User: The target is a TNase-like domain-containing protein from Bacteroidota, and the binder is a nanobody. Residues are numbered sequentially along each chain shown.
Target sequence: MQTKANKQILVRPHYEIVKVVDGDGLIVKNIFTNKEEEIRLLGIDAPELKICKKLKNDERELHLPSEFLIELGYRSFNFLKKKAKPKTNITIIQEVKNQQDRFGRTLAYIILPNGKTLNKILIQKGYAKPYNKVYCDELSLYQKLNLKAKRKKKGLYLTTDIF
Starting nanobody: QVQLQESGGGVVGPGGSLRLACAFSGRTFSNYAMAWFRQTPGEERDFVAAISWNGRLTSYGDFVEGRFTITRDNAKNTVNLQMNFLKPEDTADYYCAAKNVRGGLSTDTYWGQGTQVTVSS

Co-folded model of the target and the binder:
Amino acid sequence: MQTKANKQILVRPHYEIVKVVDGDGLIVKNIFTNKEEEIRLLGIDAPELKICKKLKNDERELHLPSEFLIELGYRSFNFLKKKAKPKTNITIIQEVKNQQDRFGRTLAYIILPNGKTLNKILIQKGYAKPYNKVYCDELSLYQKLNLKAKRKKKGLYLTTDIF
Amino acid sequence: QVQLQESGGGVVGPGGSLRLACAFSGRTFSNYAMAWFRQTPGEERDFVAAISWNGRLTSYGDFVEGRFTITRDNAKNTVNLQMNFLKPEDTADYYCAAKNVRGGLSTDTYWGQGTQVTVSS
């Protein structure tokens, strides 16, 4: 039974933000090596910015028009850009069991200079929802924070009950 | 102005050890993340190791494979690289680097003059 030490995480310091890609994705680079890496924020999901298979599925499942979902996506994207400005120093935290998605993007929590977690901020402010299709260590916390953000009409919840 | 001075290089046989030191001056050392790089003639610098401003987080290049240990002493304004089980391919100039990380934003990198490590076969 080796697993007690094995809420195993990988701590990767000395990165900076290059740019935000969408409401749950960004490009970062190591401040010493300048090697770039695409991050998909672990445990959260934001609305899409453009027509794609996932957006079409969302339109059908949520009963919301694609145009409205894209508008919500841009609101999440713009909020993330405000919180994740280029050159911001960050630390990447990965779960050993959840290192990459099927597109090869790094699944991670992003720690900001003030010690706050970017993923958590997006949930708390109502600009992303918990990603329930894959378990991650923070899932239960994000579910609780999401219910609170929804009740308080934070972020996207000001104009919709679901996204 | 940040100034960095490396020392501790030299010649050693395969399997041997060396301890490099880097003296930091000119600014507040505890605001800086520190790193070691190495370079052979005609090639780009290779990342060796880095350590956070408070010493709590370290990272290493893949080729290190547990053989090197980076440490820092904020009271003495030094960073060290303990190099064990040295191989001929570790032969290079070793450079200390510093980058201010306490302002929230990345800044330019300061570099030292380098210290030569030679591992003779």
The structures here, and every effect on binding, are a prediction model's reasonable guesses; nothing was measured. The first variant makes three swaps in the starting design, which is the baseline: S to L at position 52 in CDR2, and G to H at position 104 and S to Q at position 106, both in CDR3. How does it fare?

Model: It is predicted to bind far more weakly, so the starting design remains the baseline. There, G104 pairs backbone to backbone with the target's N89. S106 hydrogen-bonds to the target's E16 and N89 and also pairs through its backbone with K87, while S52 only grazes H14. With the swaps, the model finds no dependable placement for any of the three. Two larger CDR3 side chains may crowd a closely paired stretch, but the variant can't say which swap does the harm.

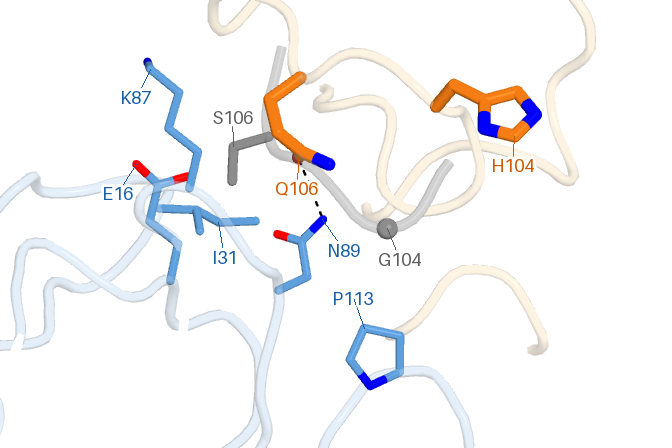
Close-up of G104H and S106Q near target residues E16, I31, K87, N89 and P113, with the old side chains gray, the new ones orange and the target's residues blue. The close-ups each come from a single predicted structure, whose polar contacts are dashed; the discussion ignores those that don't recur across predictions.

User: Next, two hydrophobic swaps in the same baseline: A to M at position 35 in CDR1, and L to V at position 57 in CDR2. Both stay nonpolar, so does the surface tolerate them?

Model: Not according to the model, which expects much weaker binding; the baseline stands. In it, A35 sits against the target's F32, and L57 rests on the target's V11 and P13. Neither replacement gets a reliable position. M is much bulkier than A, and V is shorter than L, so a plausible reading is that one crowds its neighbor while the other reaches less far. The two effects can't be separated here.

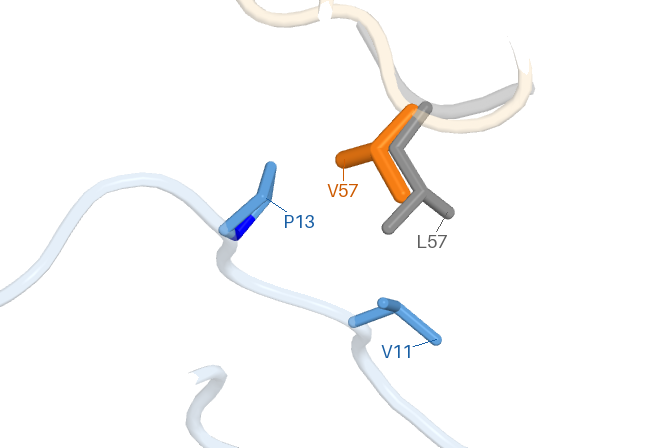
Close-up of L57V near target residues V11 and P13, with the variant laid onto the earlier design's pose.

User: What about R to I at position 56 in CDR2, together with V to T at position 101 in CDR3?

Model: This pair is predicted to bind more tightly, and it becomes the new baseline. Position 56 has no steady contact with the target before or after. At 101, V only brushes the target's I31 and N89, whereas T settles against N89. That makes sense if T's hydroxyl suits a polar neighbor better, though this is an inference. CDR2 shifts too: A50 now touches the target's H14, S52 hydrogen-bonds to H14 through its backbone, and S59 rests on P13. In exchange, A33 loses H14 and L57 loses V11. Credit belongs to the pair, not to either swap alone.

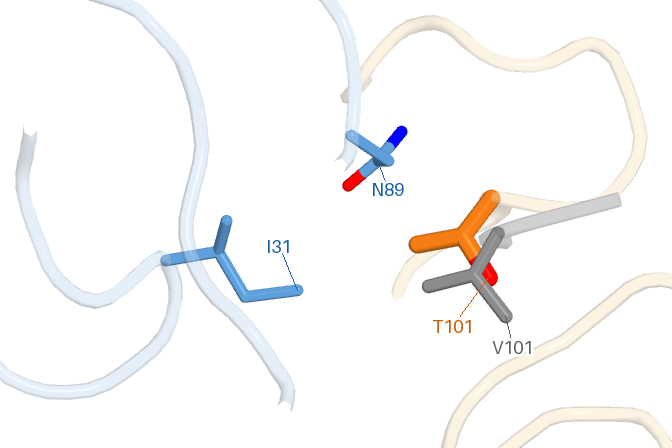
Close-up of V101T near target residues I31 and N89.

User: With I56 and T101 now in the baseline, try T to L at position 101 and T to P at position 109, both in CDR3.

Model: Predicted binding drops sharply, and the baseline keeps T at both positions. T101 had been resting on the target's N89; L101 has no trustworthy placement. T109 had no steady target contact to lose, but P is rigid and could disturb the shape of the loop. L also gives up the hydroxyl next to N89. Either change might be responsible.

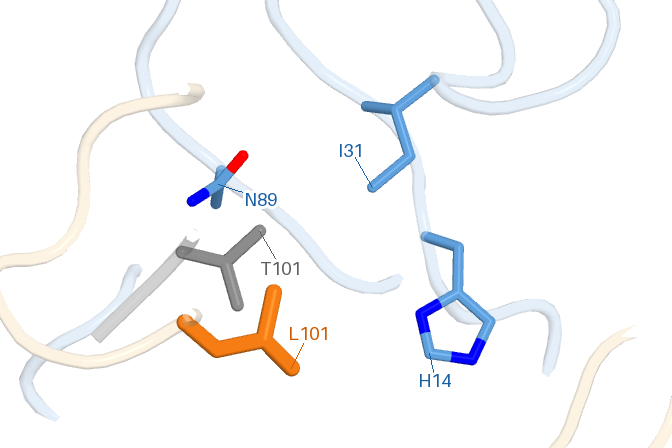
Close-up of T101L near target residues H14, I31 and N89.

User: Now two swaps to N: I to N at position 51 in CDR2 and S to N at position 106 in CDR3. Can N take over the polar role of S106?

Model: Only in part. The variant is predicted to bind more weakly, though without the collapse seen in the previous one, and the baseline is unchanged. N106 keeps its hydrogen bond to the target's E16 and the backbone pairing with K87, but it now leans on I31 and N89 instead of hydrogen-bonding to N89. Position 51 merely grazes H14 either way. Elsewhere, S52 loses its backbone hydrogen bond to H14, K99 loses F32, and T101 trades its packing on N89 for a backbone hydrogen bond. The larger N may nudge the loop out of its earlier fit, but I51N could contribute as well.

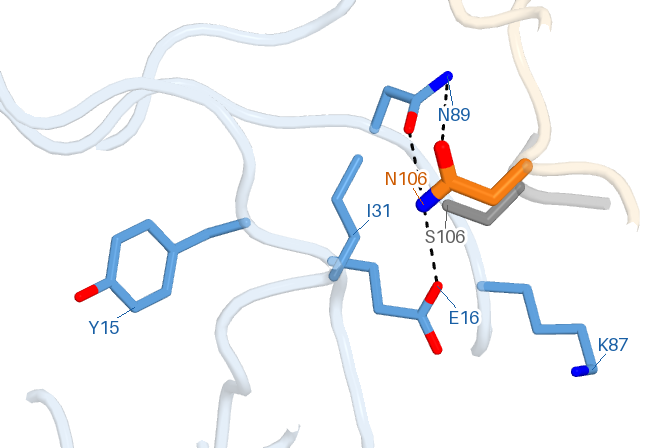
Close-up of S106N near target residues Y15, E16, I31, K87 and N89.

User: Next come three CDR3 swaps: N to D at position 100, L to Y at position 105 and T to G at position 107.

Model: The model expects tighter binding, so this variant becomes the baseline. The visible change is at 105: L lies against the target's K87, while Y covers both K87 and T88. A broad aromatic ring can lie along a lysine's chain and still offer a hydroxyl, which probably suits this strand. Positions 100 and 107 have no steady target contact before or after, so the contacts don't show what D and G add, and the gain can't be assigned to Y alone.

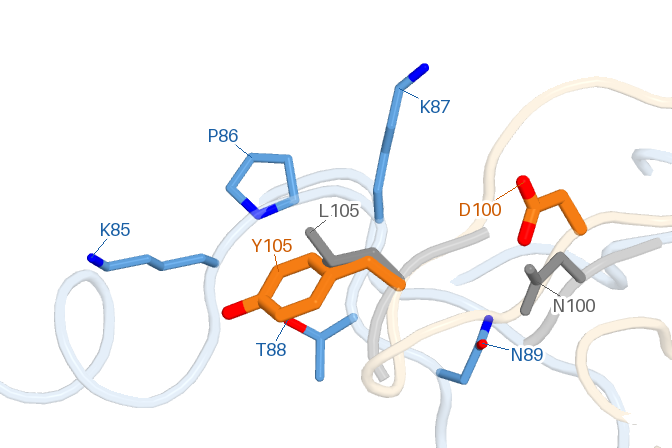
Close-up of N100D and L105Y near target residues K85, P86, K87, T88 and N89.

User: From that baseline, with D100, Y105 and G107 in place, swap A to D at position 33 in CDR1, T to F at position 101 and Y to E at position 105. Might E pair with K87?

Model: Opposite charges make that a fair idea, but the variant is predicted to bind far more weakly, and the baseline stays put. No reliable pose emerges for any of the three, so no such pairing can be claimed. What is at stake is clearer: A33 against the target's F32, T101 on N89, and Y105 across K87 and T88. D33 would place a charge beside an aromatic ring, a likely mismatch, though the other two swaps may matter just as much.

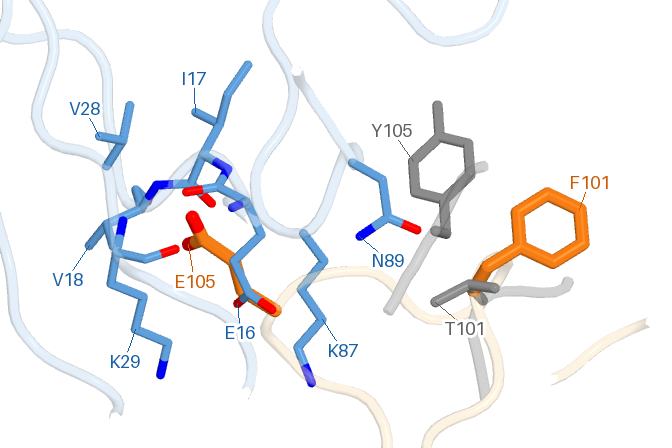
Close-up of T101F and Y105E near target residues including E16, K87 and N89, with the variant laid onto the earlier design's pose.

User: Consider A to G at position 33, S to E at position 52 and G to F at position 104.

Model: Much weaker binding is the prediction, and the baseline holds, even though F104 gains contacts. It reaches the target's T88 and P113 while keeping the backbone pairing with N89. The costs lie elsewhere: G33 only skims H14 and F32, E52 loses the backbone hydrogen bond to H14, A50 loses H14, S59 loses P13, and T101 moves from N89 to H14. One inference is that a large ring at 104 shifts the nanobody away from its better fit.

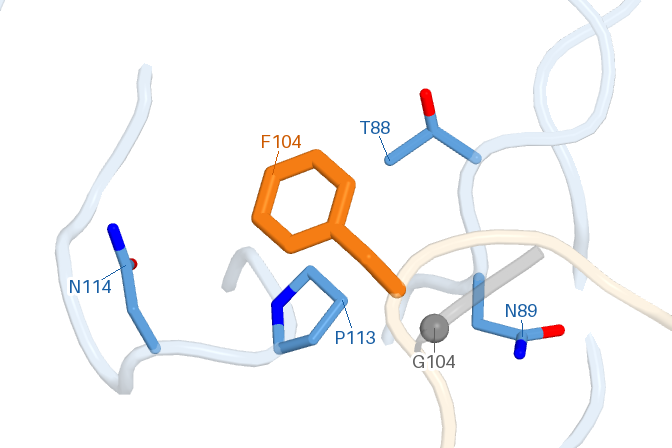
Close-up of G104F near target residues T88, N89, P113 and N114.

User: How about S to D at position 59 in CDR2, K to Y at position 99 in CDR3 and G to E at position 104?

Model: The predicted loss is again large, and the baseline is kept. S59 had rested on the target's P13 and hydrogen-bonded to H14, K99 had lain against I31 and F32, and G104 had paired with N89. None of the replacements is placed dependably. D59 puts a charge beside nonpolar P13, which may be one strain among several; the variant doesn't rank them.

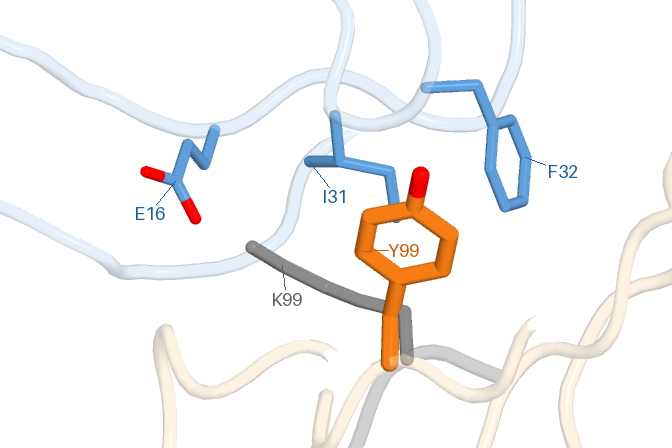
Close-up of K99Y near target residues E16, I31 and F32.

User: Something gentler at 104, then: G to S, alongside M to F at position 34 in CDR1 and S to L at position 52.

Model: Even so, predicted binding is far weaker, and the baseline doesn't move. Many contacts survive. S104 still pairs with the target's N89 and also touches P113, L52 keeps the backbone hydrogen bond to H14 and adds packing there, and F34 grazes F32 just as M34 did. T101 does exchange its packing on N89 for a backbone hydrogen bond. These contacts don't account for so large a drop.

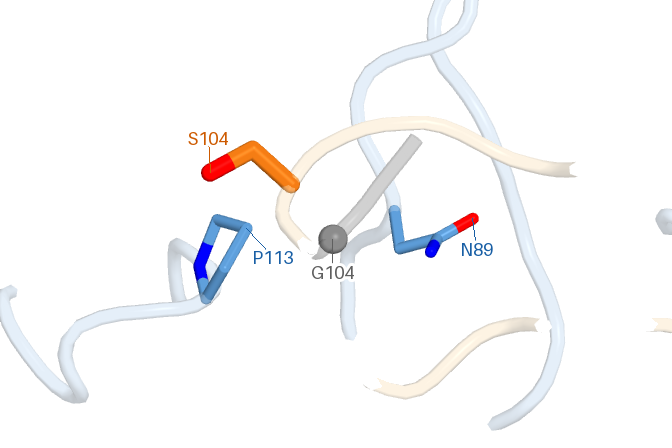
Close-up of G104S near target residues N89 and P113.

User: Leave CDR3 alone and change M to E at position 34 and I to F at position 51. Both positions sit at the edge of the contact.

Model: Being at the edge doesn't spare them: the variant is predicted to bind far more weakly, and the baseline stays. Position 34 still skims the target's F32, and 51 still skims H14, so the listed contacts offer no explanation. A charge at 34 or a bulky ring at 51 might upset packing within the nanobody, but that is only an inference.

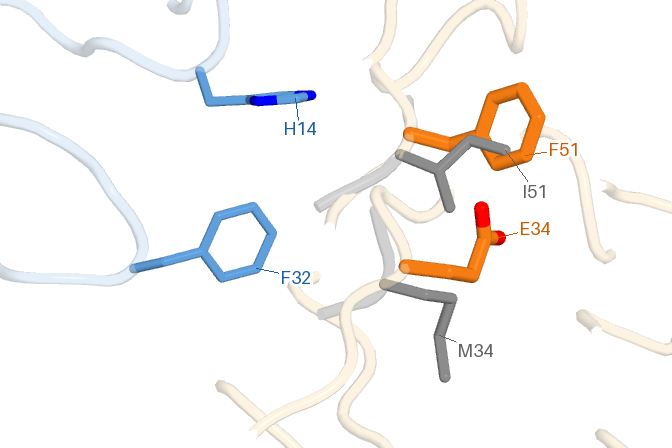
Close-up of M34E and I51F near target residues H14 and F32.

User: Now A to S at position 35, S to D at position 59 and G to N at position 104.

Model: Another large predicted loss, with the baseline retained. S35 still rests on the target's F32, and N104 keeps its pairing with N89 while touching P113. At 59, D loses the hydrogen bond to H14 and barely reaches P13 and N30. Nearby, A50 lets go of H14, and S106 loses its hydrogen bond to E16. D59's charge is a reasonable suspect beside P13, but not a proven one.

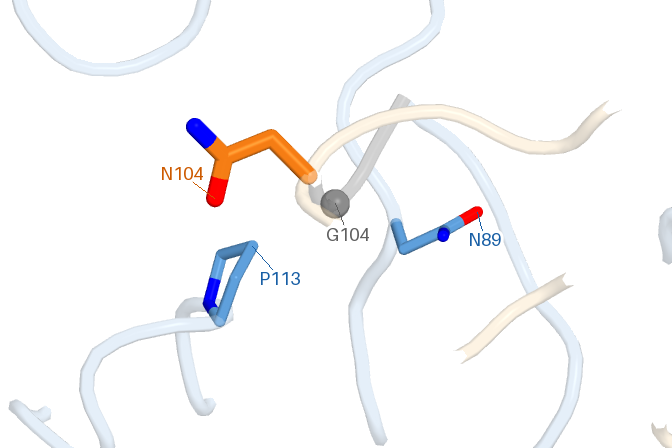
Close-up of G104N near target residues N89 and P113.

User: What if 59 stays neutral? Swap S to T at position 59, with G to N at position 104 and S to N at position 106.

Model: Predicted binding still falls far below the baseline, which is kept. T retains a hydroxyl, yet neither it nor the two N residues gets a reliable placement. The baseline's S59 contacts with the target's P13 and H14, and the CDR3 bonds to E16, K87 and N89, can't be assumed to persist. Added bulk at three close-fitting positions is a possible cause.

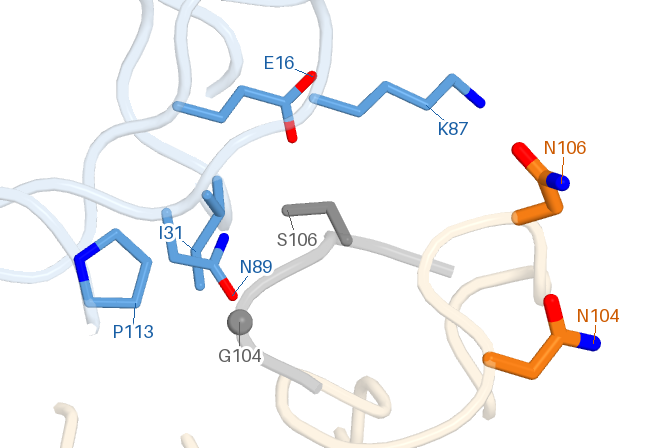
Close-up of G104N and S106N near target residues E16, I31, K87, N89 and P113, with the variant laid onto the earlier design's pose.

User: Would aromatic groups help near F32? Try A to F at position 35 and S to H at position 52.

Model: The model says no: binding is predicted to be far weaker, and the baseline remains. Small A35 already lies against the target's F32, and S52 uses its backbone to hydrogen-bond to H14. Neither F35 nor H52 is placed with any assurance. F is far larger than A, so crowding is a sensible guess, with H52 an equally open suspect.

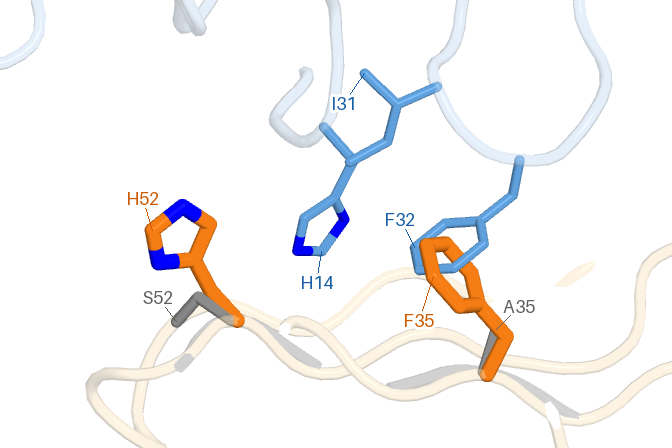
Close-up of A35F and S52H near target residues H14, I31 and F32, with the variant laid onto the earlier design's pose.

User: Then K to Y at position 99 again, this time with S to T at position 52.

Model: The outcome is again a large predicted loss, and the baseline is untouched. K99 lies along the target's I31 and F32, and Y99 has no dependable pose here either. Y lacks K's charge and long, flexible chain, which may matter. K99Y has now failed in two different combinations. That raises suspicion without proving the point, since S52T came along this time.

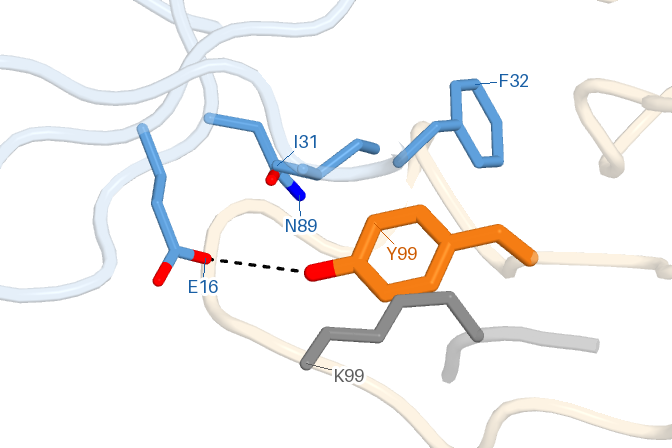
Close-up of K99Y near target residues E16, I31, F32 and N89.

User: Next, S to N at position 52, L to K at position 57 and S to M at position 106.

Model: This variant, too, is predicted to bind far more weakly, so the baseline carries on. L57 had rested on the target's P13, where a charged K is a doubtful substitute. M106 can't supply the side-chain hydrogen bonding that S106 offers E16 and N89. The model gives no trustworthy position for any of the new residues, so these remain possible causes, not established ones.

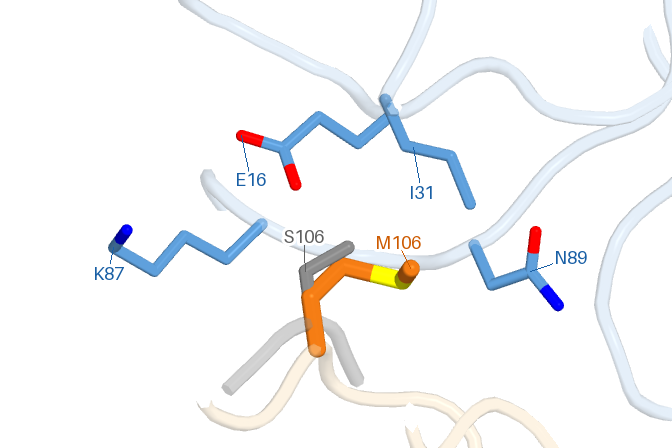
Close-up of S106M near target residues E16, I31, K87 and N89.

User: And A to M at position 33 with S to V at position 106?

Model: Far weaker binding is predicted, and the baseline is kept, although the new side chains do make contact. M33 spreads over the target's H14, I31 and F32, where A33 touched only F32. V106 keeps the backbone pairing with K87 and packs on E16, I31 and N89, but the hydrogen bonds to E16 and N89 are gone. A50 also loses H14, S59 loses P13, and T101 loses N89. Nonpolar V can't replace the hydrogen bonding of S, which probably contributes, though M33 may too.

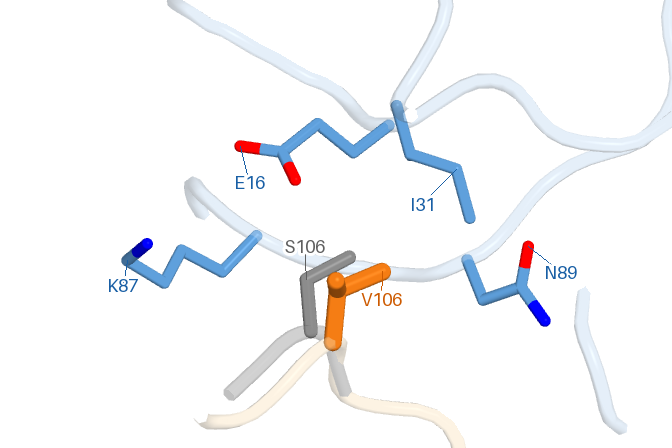
Close-up of S106V near target residues E16, I31, K87 and N89.

User: Which design comes out best, and what does this target want from a binder?

Model: The best is the last baseline, carrying R56I, V101T, N100D, L105Y and T107G. It is predicted to bind far more tightly than the starting design, with moderate confidence in its modelled interface.
Best design: QVQLQESGGGVVGPGGSLRLACAFSGRTFSNYAMAWFRQTPGEERDFVAAISWNGILTSYGDFVEGRFTITRDNAKNTVNLQMNFLKPEDTADYYCAAKDTRGGYSGDTYWGQGTQVTVSS

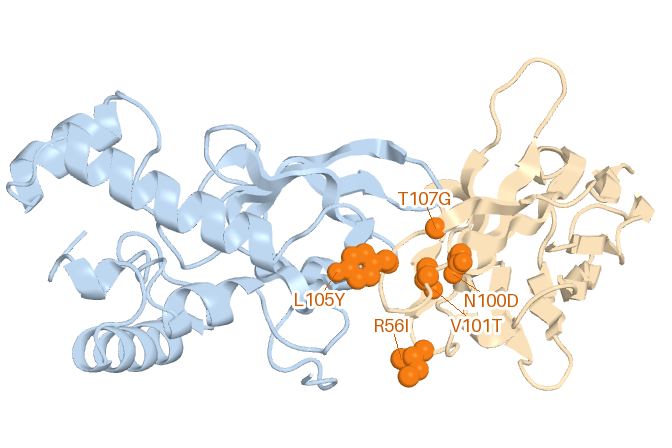
The whole final complex, with the target pale blue, the nanobody pale orange and the side chains that differ from the start shown as orange spheres.

The predictions favor a binder that fits closely around the target's F32 and pairs with its K87 to N89 strand. Around F32, they favor small, neutral A at 33 and 35, with K at 99 lying along I31 and F32. In CDR2, they favor L at 57 against P13, and S at 52 and 59 near H14 and P13. In CDR3, G at 104 and S at 106 hold the strand pairing, with S106 also bonding to E16 and N89. T at 101 suits N89, and Y at 105 covers K87 and T88.

What to avoid follows from the same predictions: bulk or charge at 33 and 35, charge at 57 and 59, and replacements for G104 or S106, even ones that add contacts or keep the backbone pairing. Every variant combined swaps, so these are leanings about positions, not verdicts on single residues. The wider lesson is that extra contact doesn't guarantee tighter predicted binding: F104 and M33 both gained neighbors in variants that lost contacts elsewhere and fared far worse.